Design review of an antibody Fv against bis(5'-nucleosyl)-tetraphosphatase [asymmetrical]

Target sequence: MKTVHEYSAGSIIYRINKNEIEFLLVQSMLNRTWGFPKGHLEAGENNVQAAKREVYEEVGLRPNYDFNFKESLTYKITRDRLKTVTLFLSEFIPTQKIKLQKSEIGASKWVNLEEASKCLHYEELNEAQDYIKNEISR

Starting Fv: VH: QVQLQQWGAGLLKPSETLSLTCGVYGESFRNYFLSWVRQPPGKRLEWIGEIDPLGTTNYHPSLKSRVTISLDMSKNQFSLNLTSVTAADTAVYFCARIETDHRYKDHPWGQGTLVTVSS VL: DIQMTQSPSFVSASVGDRVTITCRASQGVKDYLAWYQQKPGKAPKLVIYAIDNLGSGVPSRFSGSGSGTEFTLTISSLQPEDFATYYCQHSLGSVSFGQGTKLEIK

This is the structural model for those sequences.
Amino acid sequence: MKTVHEYSAGSIIYRINKNEIEFLLVQSMLNRTWGFPKGHLEAGENNVQAAKREVYEEVGLRPNYDFNFKESLTYKITRDRLKTVTLFLSEFIPTQKIKLQKSEIGASKWVNLEEASKCLHYEELNEAQDYIKNEISR
Amino acid sequence: QVQLQQWGAGLLKPSETLSLTCGVYGESFRNYFLSWVRQPPGKRLEWIGEIDPLGTTNYHPSLKSRVTISLDMSKNQFSLNLTSVTAADTAVYFCARIETDHRYKDHPWGQGTLVTVSS
Amino acid sequence: DIQMTQSPSFVSASVGDRVTITCRASQGVKDYLAWYQQKPGKAPKLVIYAIDNLGSGVPSRFSGSGSGTEFTLTISSLQPEDFATYYCQHSLGSVSFGQGTKLEIK
């Protein structure tokens, strides 16, 4: 029995709107869950390369990345399949427009932390919120 | 641990509206799909539809014109309304958390409510 | 809609037997496949999720396998409390259940 390990990378994308931190959530076309733009690494990619590519492919954005923030989660998909998801942090650039990859993404929505925590397991969001607040106060 | 408890009227006349409520206890509405499922006597389970914490719904096409699933986050409750019932709607109705995120292994169901539509 | 078909419809078995139930999907469901146990008058209880992961509190005698459109639930040594009706379920795009397999003690 051979274990397969899948890797995905993406980014938590935020904006400051009327002094409130908001996060961009995307809804999967297939499993209907909300989350962040992310996808599988391609051959030869590192996590940074994959995150930038997947964010651009899925939501059409080239946000301002902060790679000092990184959260990774590893979990079982099936008995023989593990998955690691790595999420970076990036700030939305207001002159850009969201362009959804409709084969993968059914919808997107800007939400505050309270709204996001209702639909995500959000240890990453709490840490991202705290990180952003600290960066703003510098 | 999340627990689901459900309530509502169990005896209806044809053309009435079925109305059931499901309360979510233990943890917040972090798990993403809160579903209604029914089981006619002696038959298979039939998914009615779902709602997520952002209010997004998805209904079985055969029921879509008659079904409304609603969410009250302040009360941690979600509800089912099924209009214009007939005898064919007689079933045990369950609320359930059907999870599609493979990180979660607890998929709780409510206790079930027998709904009978008289002739 | 993806149709789920189970076989057999009935199993008659003795305590200690190995029992296998098969579920076929009309098209691929990836890893969004679960198995439920239902006893008379009760709500269904999760046995297996994501093809082969045990649900909370489920004994290790239960196991799942399969891929694509063909999946199995196996009970390695049947116990008296295992006789029930078993349903497979997919959750890709929408949700649907198989017609059930009733497991009776011989």

The site on this tetraphosphatase spanned target L30 to W34, a strand and loop from L73 to R81, and a helix end and loop from K118 to Y122. At the start, HC E50 formed a salt bridge with target R32, and LC D31 with target R81. HC and LC mark the binder's heavy and light chains, each numbered sequentially. All structures and binding outcomes here were computed rather than measured.

The first mutant was HC T100->Q + HC R103->L. The threonine had grazed target N31, R32 and T33, and the arginine had rested against target L73 and Y75. This variant was predicted to bind about as well as the start. HC Q100 settled against target T33, while HC L103 kept only target Y75, so a small gain and loss may have cancelled.

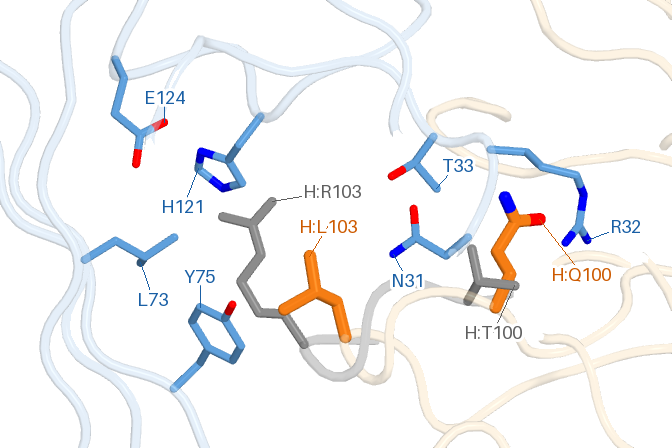
HC T100->Q + HC R103->L near target T33, L73 and Y75, with old side chains gray, new ones orange and target residues blue. These views use one predicted model apiece and draw its polar contacts as dashes; some don't hold up in repeat predictions, and the text doesn't count them.

In HC R30->Q + HC Y32->F, the arginine had touched target Y122, and the tyrosine had no lasting partner. The modelled complex suggested little change in binding against the current lead, still the starting Fv. HC Q30 only brushed target S117 and K118, and HC F32 stayed unengaged. The contact with target Y122 appeared dispensable.

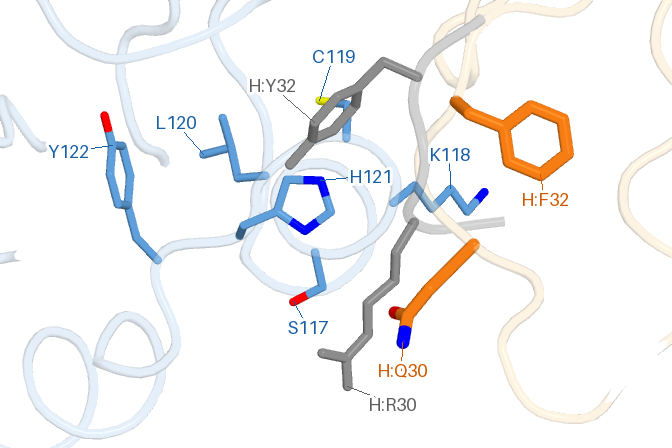
HC R30->Q + HC Y32->F beside target S117 to Y122.

HC H102->L replaced a histidine that lay against target I77. With it, the predicted complex seemed about as tightly bound. The leucine merely skimmed target K76 and I77, but HC T100 gained a hydrogen bond to the backbone of target N31, perhaps compensating.

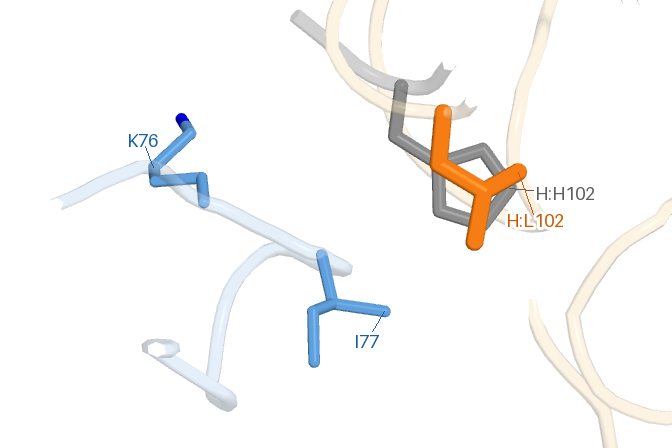
HC H102->L with target K76 and I77.

Next came LC D52->Q + LC L92->F. The aspartate had contacted target T78 and R79, hydrogen bonding to the latter's backbone, and the leucine had met target L30. This variant was predicted to bind worse than the current lead. LC Q52 found no stable partner and LC D31 left target I77, while LC F92 still reached target L30. Losing the aspartate's hold was a plausible cause, though the bulkier phenylalanine may have contributed.

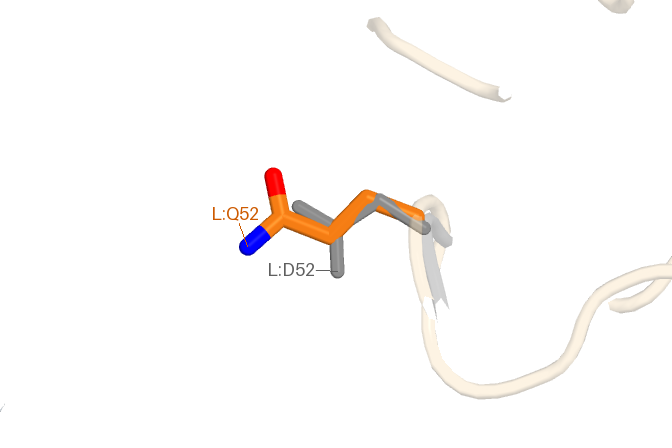
LC D52->Q, with the old binder overlaid on the new pose and no target residue near enough to draw.

HC F29->W + HC R30->Y changed a phenylalanine without persistent target contact and the arginine on target Y122. Modelling suggested that the pair left binding much as it was. HC W29 remained unengaged and HC Y30 only grazed target K118 and H121, so the added aromatic surface probably went unused.

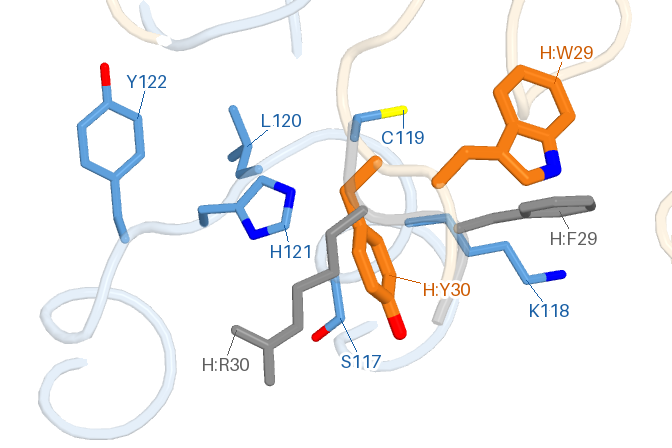
HC F29->W + HC R30->Y near target K118, H121 and Y122.

LC L92->V shortened the side chain resting on target L30. The predicted complex seemed more tightly bound, and this mutant became the current lead, carrying no earlier change. Valine kept the hydrophobic contact, and LC K30 now reached target L30 too. The smaller side chain may have let the neighbouring loops fit more closely around that leucine.

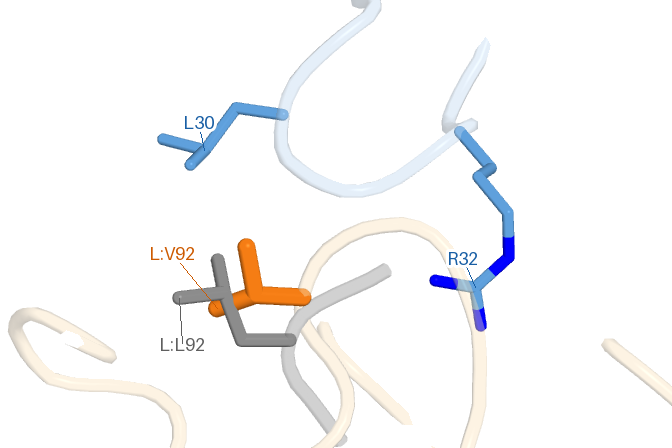
LC L92->V with target L30 and R32.

HC N58->K altered a residue in faint contact with target R32. The variant was predicted to bind much like the current lead and was not kept. Lysine lay more fully against target R32, but pairing like charges may have offset the extra contact.

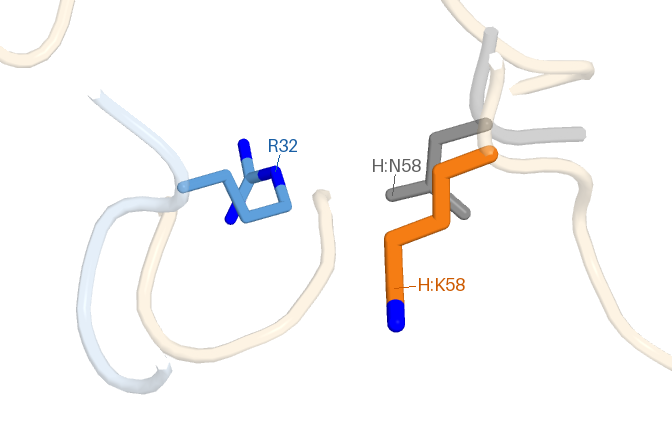
HC N58->K beside target R32.

HC T100->S removed a methyl group from the threonine skimming target N31, R32 and T33. The model suggested no real shift in binding, and the current lead stood. Serine nestled against target N31. Together with the earlier glutamine, this pointed to a position tolerant of polar side chains of different sizes.

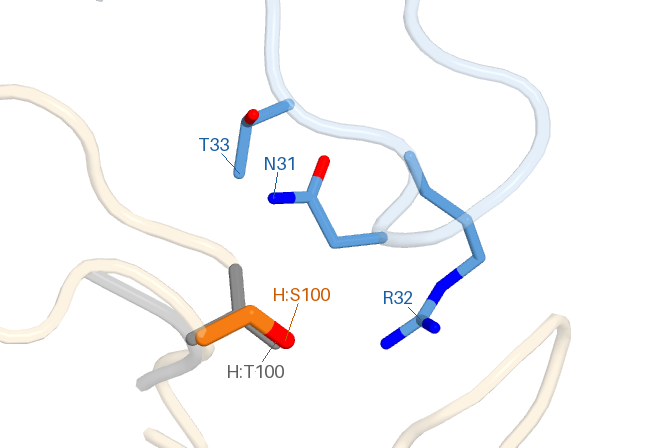
HC T100->S with target N31, R32 and T33.

HC P53->Q replaced a proline seated on target K118 and C119. The modelled complex seemed about as tightly bound, and proline stayed. Glutamine retained only target K118, suggesting that neither the ring nor its contact with target C119 was essential.

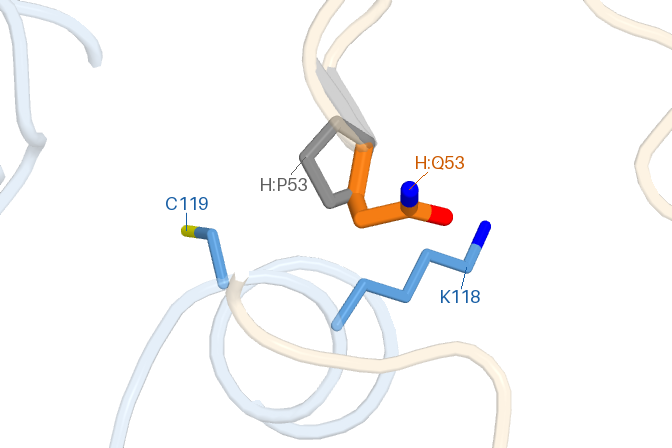
HC P53->Q near target K118 and C119.

LC A50->W enlarged an alanine that had scarcely reached target I77 and T78. This variant was predicted to bind better and became the current lead. The indole lay against target Y75 and I77. Nearby, HC H102 met target Y75, LC I51 met target T78, and LC D52 formed a salt bridge with target R79. The large ring probably filled vacant space over the strand's hydrophobic side chains and steadied its neighbours.

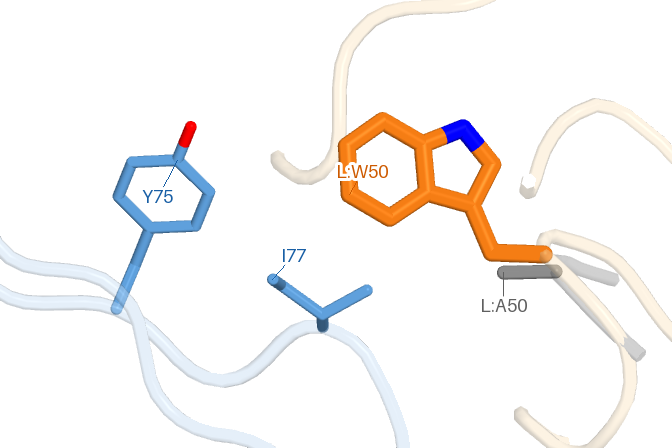
LC A50->W with target Y75 and I77.

In HC Y104->I + LC N53->V, the tyrosine had leaned on target H121 and hydrogen bonded to it, and the asparagine had bonded to the backbone of target I77. The modelled complex suggested looser binding than the current lead. Neither replacement held a contact. HC R103 lost target H121, LC D31 lost target I77 and LC W50 lost target Y75, although HC L54 gained target E115. Aliphatic side chains cannot supply those hydrogen bonds, a likely cause, but neither change was tested alone.

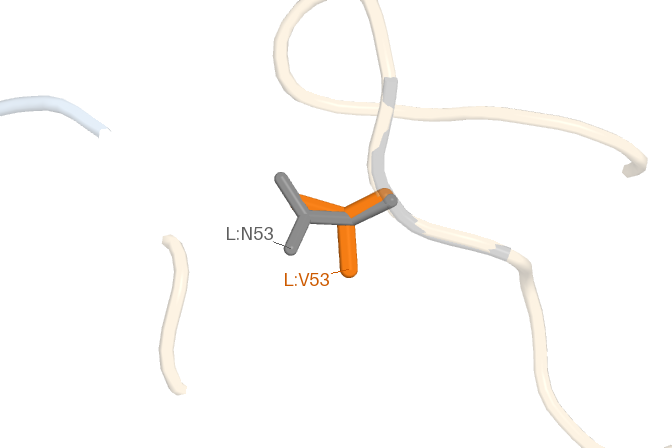
LC N53->V, with the old binder overlaid on the new pose and no target residue within drawing range.

HC F33->Y + LC Y32->I changed a phenylalanine lying on target R32 and T33, and a tyrosine that touched target L30 and hydrogen bonded to target N31. The predicted complex seemed far more loosely bound. HC Y33 bonded to the backbone of target W34 but left target R32, while LC I32 kept only a nonpolar contact with target N31. LC G93 gained a hydrogen bond to target R32, yet the LC D52 salt bridge disappeared, as did the contacts of LC D31 with target I77 and LC W50 with target Y75. Either original ring, or both, may have helped seat the wider interface.

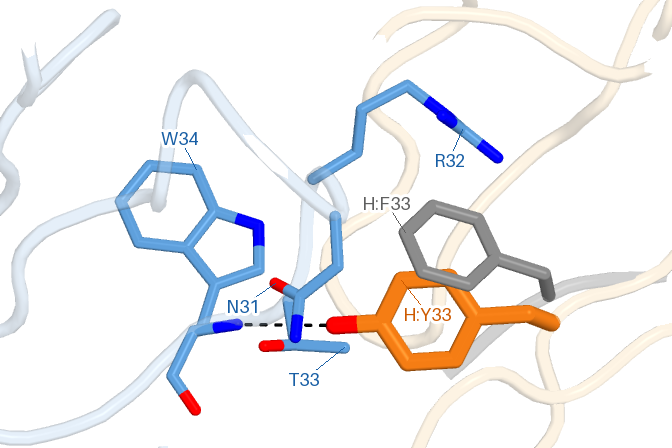
HC F33->Y beside target N31 to W34.

LC G93->R added a side chain where glycine had made a backbone-to-backbone hydrogen bond with target L30. The variant was predicted to bind about the same, leaving the current lead in place. Arginine preserved that bond and also leaned on target L30, suggesting that the backbone did most of the work here.

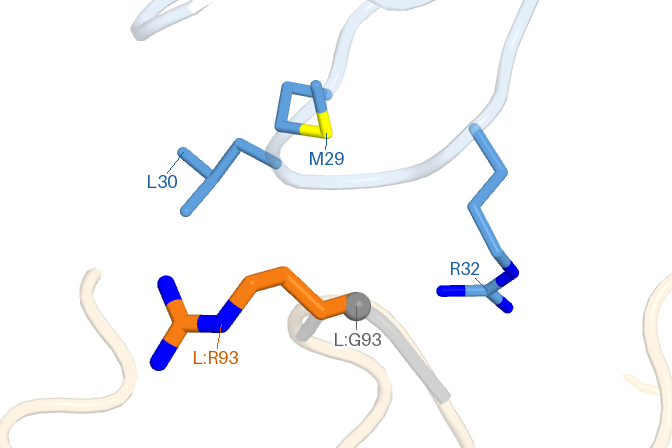
LC G93->R with target M29, L30 and R32.

HC R103->Y + LC G93->R combined that glycine change with replacement of an arginine that by now lay on target H121 and bonded to its backbone. Modelling suggested tighter binding, and both changes entered the current lead. HC Y103 lay on target H121 without the hydrogen bond, LC R93 kept its backbone bond, and HC T100 lost some contact with target N31. Since LC G93->R alone was neutral, the tyrosine seemed responsible, by itself or in combination. An aromatic ring may suit the histidine, but the contacts did not clearly explain the gain.

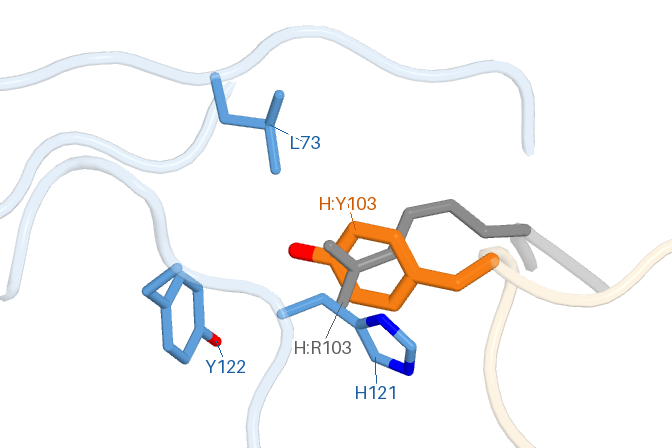
HC R103->Y near target L73, H121 and Y122.

LC D52->N neutralised the aspartate that touched target T78 and R79 and bonded to the latter's backbone. The predicted complex seemed more loosely bound, so aspartate stayed. Asparagine touched only target R79, without the hydrogen bond, and LC D31, LC W50 and LC I51 lost contacts along the target strand. HC H102 gained target I77 and LC R93 bonded to target R32, apparently without making up the loss. In keeping with the earlier glutamine mutant, a carboxylate seemed to suit this arginine-bearing stretch better than an amide.

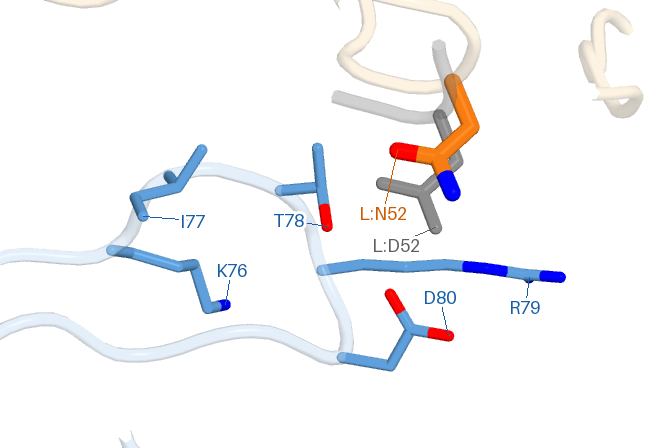
LC D52->N with target K76 to D80.

The best design overall carried HC R103->Y + LC A50->W + LC L92->V + LC G93->R. It was predicted to bind far better than the start, with a confidently modelled interface.

Final Fv: VH: QVQLQQWGAGLLKPSETLSLTCGVYGESFRNYFLSWVRQPPGKRLEWIGEIDPLGTTNYHPSLKSRVTISLDMSKNQFSLNLTSVTAADTAVYFCARIETDHYYKDHPWGQGTLVTVSS VL: DIQMTQSPSFVSASVGDRVTITCRASQGVKDYLAWYQQKPGKAPKLVIYWIDNLGSGVPSRFSGSGSGTEFTLTISSLQPEDFATYYCQHSVRSVSFGQGTKLEIK

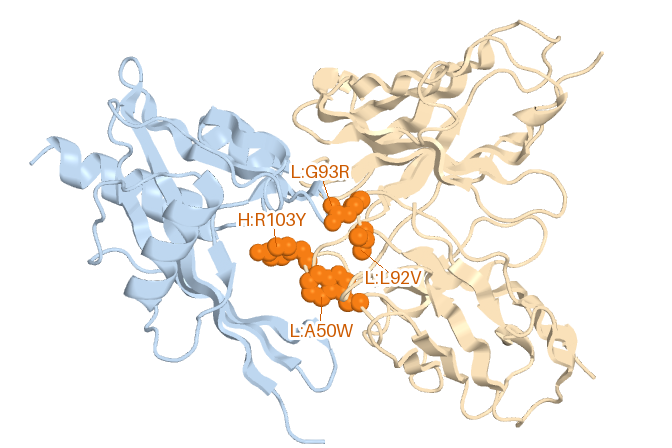
The whole final complex, with the target pale blue, the binder pale orange and side chains differing from the start as orange spheres.

Along target Y75 to R81, the predictions favored a large aromatic at LC 50 and aspartate at LC 52, accompanied by the hydrogen bond from LC N53 and the salt bridge from LC D31. Around target L30 to W34, they favored a compact hydrophobic residue at LC 92, with HC F33 and LC Y32 retained. HC E50 and HC D52 held target R32 and W34 but were never varied. At target H121, the favored design had tyrosines at HC 103 and HC 104, with hydrogen bonding from HC N31.

The changes tried at HC 29, 30, 32, 53, 58, 100 and 102, and at LC 93 alone, made little predicted difference. The predictions argued against an amide at LC 52, against aliphatic replacements of HC Y104 and LC N53 together, and most strongly against HC F33->Y + LC Y32->I.